# Nanobody variants against a thioredoxin-like fold domain-containing protein from Chloroflexota

Target: MLPLRVYVSATCTVCKYTYELIERLRTIRPDYPVEVIDLDQDSSKRPAFVFGTPTYVVGETVIALGNPELSTLLAWLDHIARVSI

Starting nanobody (both chains are numbered sequentially): QVQLQESGGGLVQAGGSLRLSCAASERTDRLRYVGWFRQGPGKEREFAAAINWNDGDTYYADSVKGRFTISRDNDKNTVYLQMNSLKPDDTAVYYCAADLSVIDGDSGLTYYKVYWGQGTQVTVSS

This is the structural model for those sequences.
């Protein structure tokens, strides 16, 4: 499975909710790889398709801008898992 | 289909100012972020500035903070980049970019896609 990459920053006031959402996701899908990327620690890792934070990405596909509902995030990850075979 | 048209590039002396404009071809409720990336000679394309179309929050690369200001005119579907205190290192092709929501036909889920302008040259002489 392609990892879920979540881009965050120190100036992102809603990113505390981002971390809560990721922990809930890890409880439901402990097998799905998740990477959190802090742009303030390594701005060289910003892809050209990331403008703001939080941004949720699988491969080169941006699946959420801001914090999505957990059900929406799970639907995307389930869809990606099915088509990545 | 949104198209982006940049204008306002040119040649300017160090310490000078320019204002770039980026006009979207049509108003759309799918627009999320609009911003500017730049590519200097022999360098990779890098983020410069962006604005969130919905709430107006702005984002800047460290290299331009305090010197560049991004703004929008909702009535004209236009984003501006005011560039002050320009340095030779700011020499680059500046690309307008927009981030729009798209419905995935297979899943019915929403993803986001970046659309690029053609670029406008900014040259800062010492």
């Amino acid at each position: 499975m392609l990892p879920l990459r979540v881009y965050v920053s120190a100036t992102c006031t809603v990113c505390k909710y981002t971390y809560e959402l990721i922990e809930r996701l890890r409880t439901i899908r402990p097998d799905y790889p998740v990477e959190v990327i802090d742009l303030d620690q390594d701005s060289s890792k910003r892809p050209a398709f990331v403008f703001g934070t939080p941004t949720y990405v699988v491969g080169e596909t941006v699946i959420a801008l801001g914090n999505p509902e957990l059900s929406t995030l799970l639907a995307w990850l389930d869809h990606i898992a099915r088509v990545s075979i | 289909q949104v198209q982006l048209q940049e204008s306002g590039g040119g040649l300017v002396q160090a310490g000078g100012s320019l204002r770039l404009s980026c006009a979207a071809s049509e108003r759309t409720d799918r627009l999320r972020y609009v911003g500017w990336f730049r590519q200097g000679p022999g360098k990779e394309r890098e983020f410069a500035a962006a604005i969130n179309w919905n709430d107006g929050d702005t984002y800047y690369a460290d290299s331009v903070k305090g010197r560049f200001t991004i703004s929008r005119d909702n009535d004209k579907n236009t984003v501006y980049l005011q560039m002050n205190s320009l340095k030779p290192d700011d020499t680059a092709v500046y690309y307008c970019a927009a981030d729009l929501s798209v419905i995935d036909g297979d899943s019915g889920l929403t993803y986001y896609k970046v659309y690029w302008g053609q670029g406008t040259q900014v040259t800062v002489s010492s």

All structures and effects on binding described here come from computation, not experiment.

## Met112

Methionine in place of Tyr112, in the nanobody's CDR3, is predicted to be severely damaging. In the starting design, the initial reference, the tyrosine lies along the target strand from Val62 to Leu65 and forms a backbone-to-backbone hydrogen bond with Val62. The variant cannot be placed reliably, suggesting that a flexible chain is a poor substitute for the broad ring.

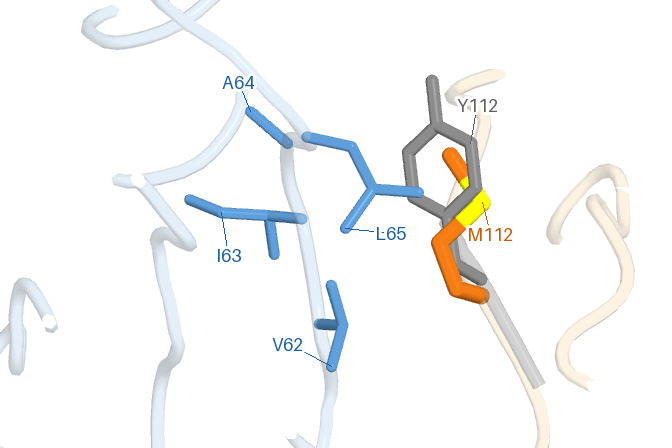
Methionine in place of Tyr112 beside target Val62 to Leu65, with the old side chain gray, the new one orange and target residues blue. The close-ups each come from a single predicted structure, whose polar contacts are dashed; the text goes by what most predictions agree on, which may be fewer bonds.

## Ser112

With serine in place of Tyr112, predicted affinity falls steeply. No dependable binding mode emerges. Serine retains a hydroxyl but is probably too short to cover the strand's hydrophobic side chains.

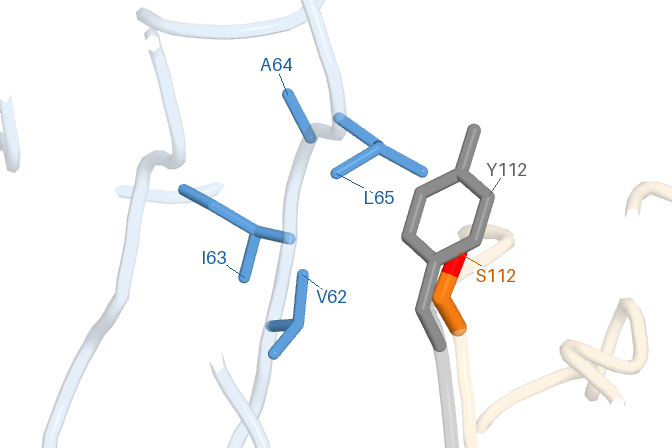
Serine in place of Tyr112, with target Val62 to Leu65.

## Gln104

Glutamine in place of Asp104, in CDR3, is predicted to destabilize the complex greatly. Aspartate rests against the target's helical Trp76, whereas the longer, neutral glutamine only grazes Trp76 and His79. Nanobody Leu109 gains contact with His79, apparently without making up for the looser fit.

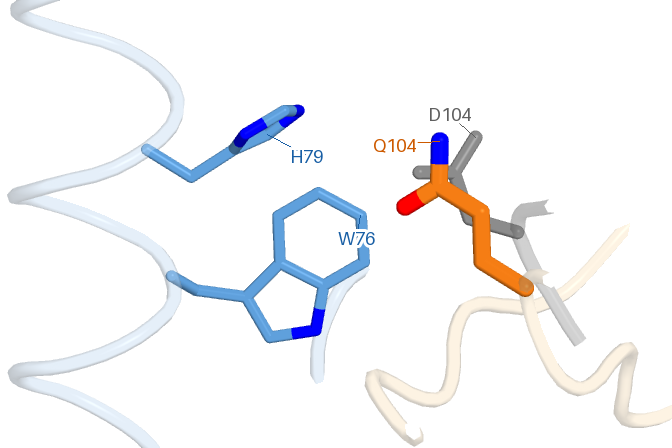
Glutamine in place of Asp104, with target Trp76 and His79.

## Trp97, Asn107 and Ser111

This CDR3 variant has tryptophan in place of Ala97, asparagine in place of Ser107 and serine in place of Tyr111. Predicted affinity decreases sharply. The original residues meet the target at Phe51, at His79, and at Thr61 and Trp76, respectively; the variant's position is uncertain. Crowding at Phe51 is plausible, but no single replacement can be blamed.

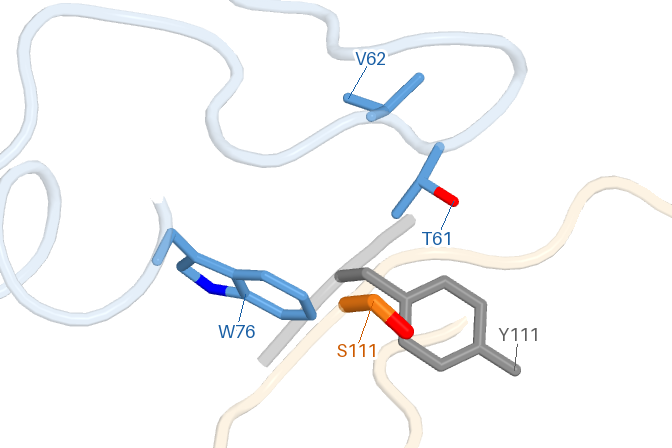
Serine in place of Tyr111, with target Thr61, Val62 and Trp76.

## Leu99, Phe110 and Glu112

Leucine in place of Asp99, phenylalanine in place of Thr110 and glutamate in place of Tyr112, all in CDR3, are together predicted to be highly damaging. Leu99 adds target Leu65 to its Phe51 contact, and Phe110 keeps the backbone hydrogen bond to target Trp76. Glu112 stays bonded to the strand but loses Ile63 and Leu65, perhaps because a charged group suits them poorly. Nanobody Arg32 also leaves Leu65, while Tyr33 and Tyr59 leave target Gly52.

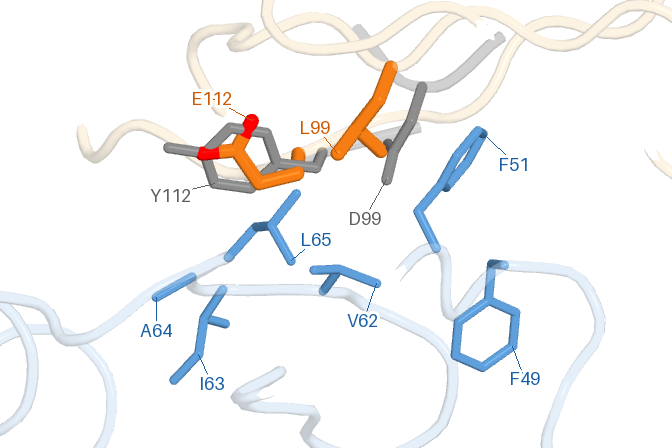
Glutamate in place of Tyr112 and leucine in place of Asp99, with target Phe49, Phe51 and Val62 to Leu65.

## Lys111

Lysine in place of Tyr111 is predicted to be advantageous, and this variant becomes the reference. Both side chains lie against target Thr61 and Trp76, so the contacts do not explain the gain. Lysine's hydrocarbon stem may suit the tryptophan ring while leaving its charge exposed to water.

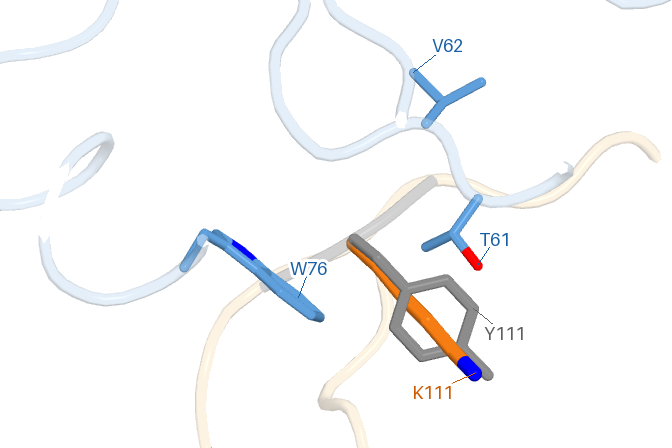
Lysine in place of Tyr111, with target Thr61, Val62 and Trp76.

## Leu33, Asn109 and Val110

With leucine in place of Tyr33, asparagine in place of Leu109 and valine in place of Thr110, predicted affinity falls far below the reference. Tyr33, in CDR1, normally spans target Phe51, Gly52 and Leu65, while Leu109 covers target Ala75 and Trp76. The model finds no convincing arrangement, possibly because two hydrophobic patches are disturbed at once.

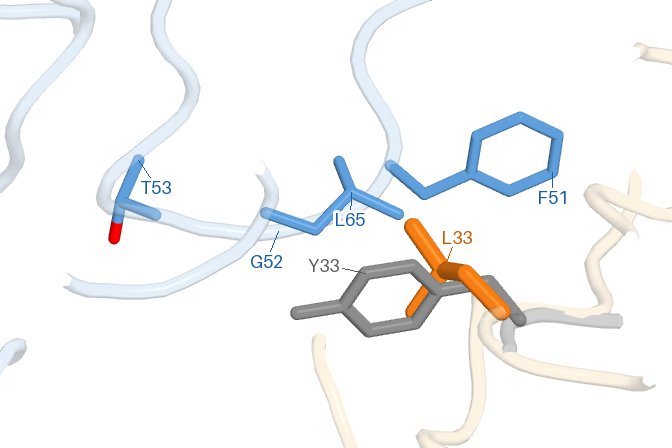
Leucine in place of Tyr33, overlaid on the reference pose, with target Phe51, Gly52, Thr53 and Leu65.

## Leu35 and Leu106

Combining leucine in place of Gly35 (CDR1) with leucine in place of Asp106 (CDR3) is predicted to destabilize the complex severely. The original residues only brush target Phe51 and His79, respectively, and the variant has no trustworthy placement. Light contact need not mean spare room: a side chain at position 35 could crowd Phe51.

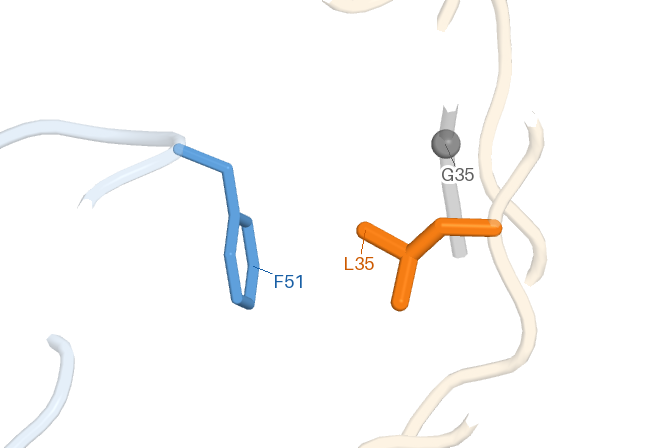
Leucine in place of Gly35, with target Phe51.

## Val110 and Met112

Given valine in place of Thr110 and methionine in place of Tyr112, predicted affinity decreases greatly. The backbone hydrogen bonds to target Trp76 and Val62 both survive, but Met112 misses the strand's Ile63 and Ala64. This fits the idea that backbone pairing needs the tyrosine's coverage too.

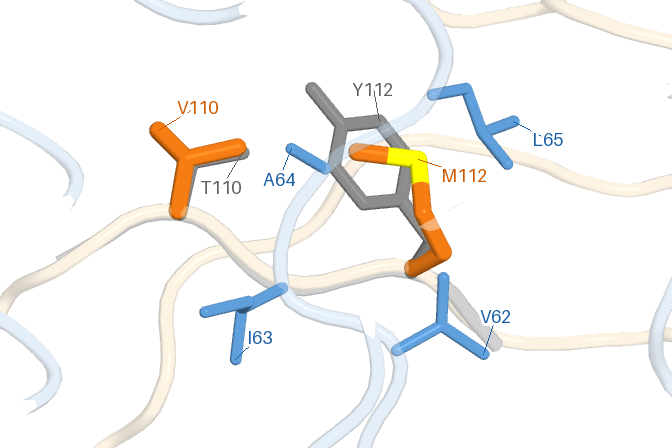
Methionine in place of Tyr112 and valine in place of Thr110, with target Val62 to Leu65.

## Ser104, Glu112 and Thr114

Serine in place of Asp104, glutamate in place of Tyr112 and threonine in place of Val114 are jointly predicted to be very damaging. The original CDR3 residues touch the target's Trp76, its strand, and its Phe49 and Phe51, respectively. The new contacts cannot be read with confidence, though earlier variants make the loss of Tyr112 a likely contributor.

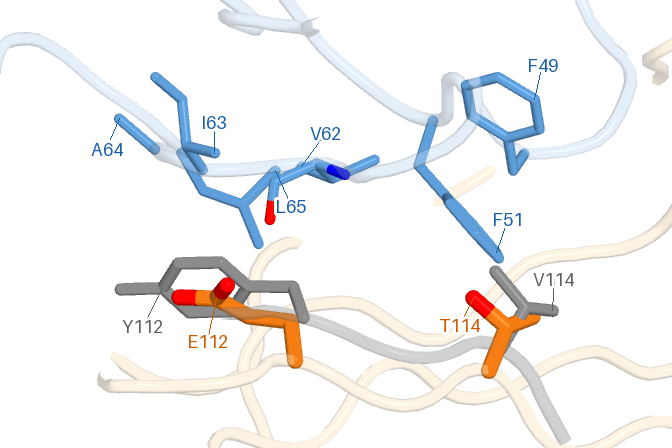
Glutamate in place of Tyr112 and threonine in place of Val114, overlaid on the reference pose, with target Phe49, Phe51 and Val62 to Leu65.

## Trp59 and Met112

Predicted affinity for the variant with tryptophan in place of Tyr59 (CDR2) and methionine in place of Tyr112 falls sharply. Trp59 gives up target Gly52 and scarcely reaches Thr53, while Met112 misses target Ile63 and Leu65. Nanobody Arg32, Tyr33 and Trp116 also lose their contacts with Leu65, Gly52 and Ala48, respectively, suggesting wider loosening.

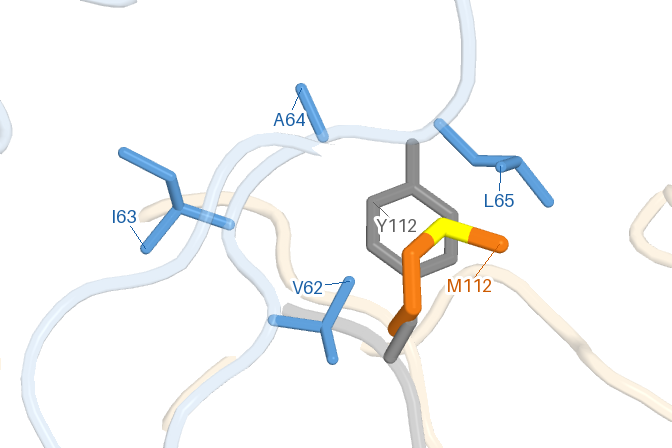
Methionine in place of Tyr112, with target Val62 to Leu65.

## Asp109

Aspartate in place of Leu109 is predicted to destabilize the complex strongly. Leucine covers Ala75 and Trp76 on the target helix, and without it no reliable complex is modelled. Burying a carboxylate against these nonpolar groups is probably costly.

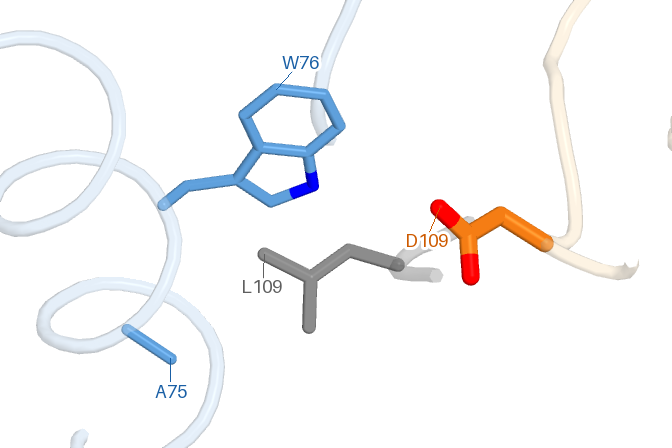
Aspartate in place of Leu109, overlaid on the reference pose, with target Ala75 and Trp76.

## Ile97 and Ser106

With isoleucine in place of Ala97 and serine in place of Asp106, predicted affinity decreases markedly. Yet Ile97 still meets target Phe51, Ser106 gains a hydrogen bond to target His79, and nanobody Asp99 reaches Leu65. Framework Asp62 now approaches the like-charged target Asp40. That repulsion or extra bulk at Phe51 may matter, but the contacts give no clear explanation.

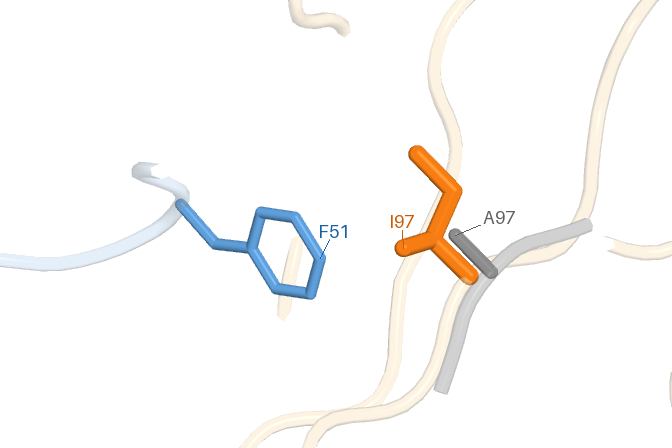
Isoleucine in place of Ala97, with target Phe51.

## Glu32 and Asn107

Glutamate in place of Arg32 (CDR1) and asparagine in place of Ser107 are together predicted to stabilize the complex. Glu32 keeps the contact with target Leu65 despite the reversed charge. Asn107 retains target His79, adds a hydrogen bond to it and reaches Trp76. Either replacement could be responsible, and both join Lys111 in the reference.

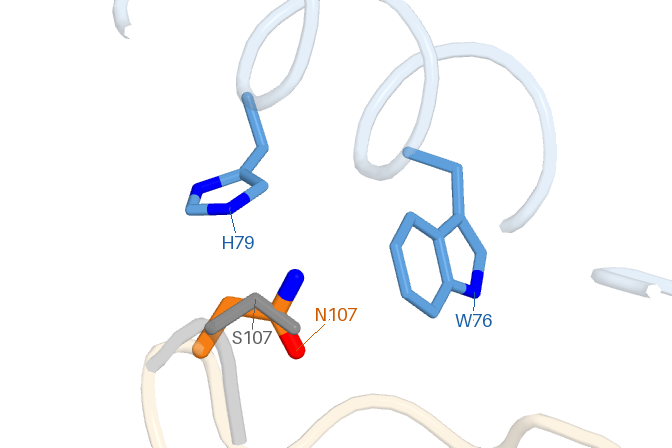
Asparagine in place of Ser107, with target Trp76 and His79.

## Leu99, Ser107 and Thr114

With leucine in place of Asp99, serine in place of Asn107 and threonine in place of Val114, predicted affinity rises, making this the reference. Leu99 bridges target Phe51 and Leu65, a hydrophobic setting that plausibly suits it better than aspartate. The restored Ser107 touches only His79, without the hydrogen bond, and Thr114 keeps target Phe51 but releases Phe49.

Elsewhere, framework Glu44 forms a salt bridge with target Lys45, and nanobody Tyr59 hydrogen-bonds to the target's Thr53 backbone. Leu99 and Thr114 each appeared earlier alongside Glu112, so those losses need not have been their doing.

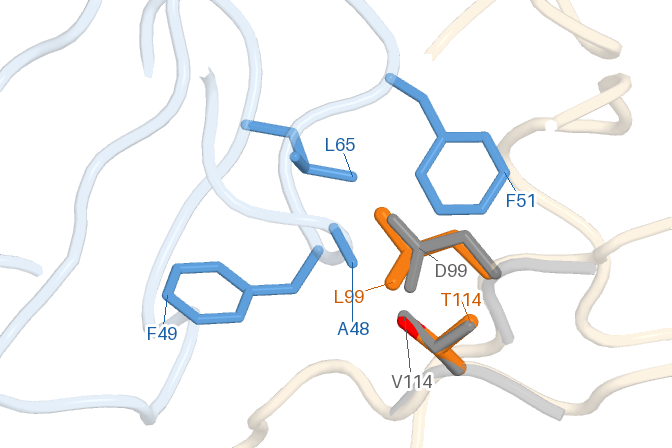
Leucine in place of Asp99 and threonine in place of Val114, with target Ala48, Phe49, Phe51 and Leu65.

## Arg111

Arginine in place of Lys111 is predicted to be tolerated, with essentially no change, and the reference keeps lysine. Both long, positive side chains lie against target Thr61 and Trp76. The salt bridge from nanobody Glu44 to target Lys45 disappears at no evident cost.

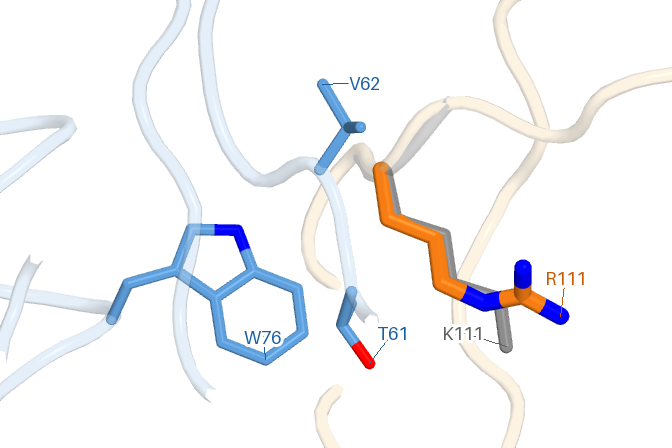
Arginine in place of Lys111, with target Thr61, Val62 and Trp76.

## Tyr99 and Tyr107

Tyrosine in place of both Leu99 and Ser107 is predicted to be severely damaging. The reference residues fit against target Phe51 and Leu65, and against His79, respectively, but the variant's placement is unresolved. Either ring may be too large for its site.

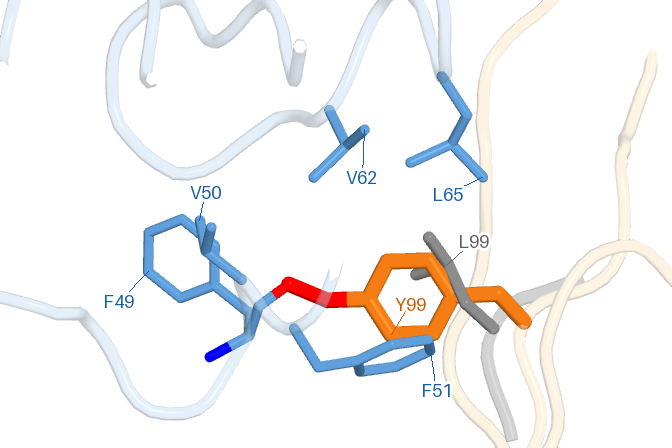
Tyrosine in place of Leu99, with target Phe49, Val50, Phe51, Val62 and Leu65.

## The final design and what the target wants

The best design carries Glu32, Leu99, Lys111 and Thr114. Its interface is confidently modelled, and its predicted affinity is far above the start's.

Final nanobody: QVQLQESGGGLVQAGGSLRLSCAASERTDRLEYVGWFRQGPGKEREFAAAINWNDGDTYYADSVKGRFTISRDNDKNTVYLQMNSLKPDDTAVYYCAALLSVIDGDSGLTKYKTYWGQGTQVTVSS

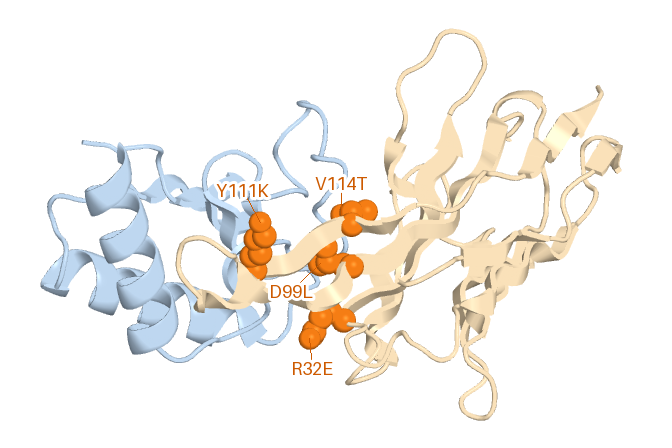
The final complex, with the target pale blue, the nanobody pale orange and side chains that differ from the start as orange spheres.

The predictions favor a largely nonpolar enclosure for target Phe51, built from nanobody Tyr33, Phe37, Phe47, Ala50, Ala97, Leu99 and Thr114. Along target Val62 to Leu65, they favor Tyr112, which combines backbone pairing with broad aromatic coverage. Around target Trp76, they favor a short Asp104, a hydrophobic Leu109, the backbone hydrogen bond from position 110 and a long, positive side chain at 111. Serine or asparagine at 107 suits target His79.

The clearest things to avoid are methionine or serine at nanobody position 112, aspartate at 109 and glutamine at 104. Added bulk at 35 or 97 and tyrosine at 99 also look unfavorable, although these appear only in combinations. An extra hydrogen bond or salt bridge does not by itself ensure higher predicted affinity.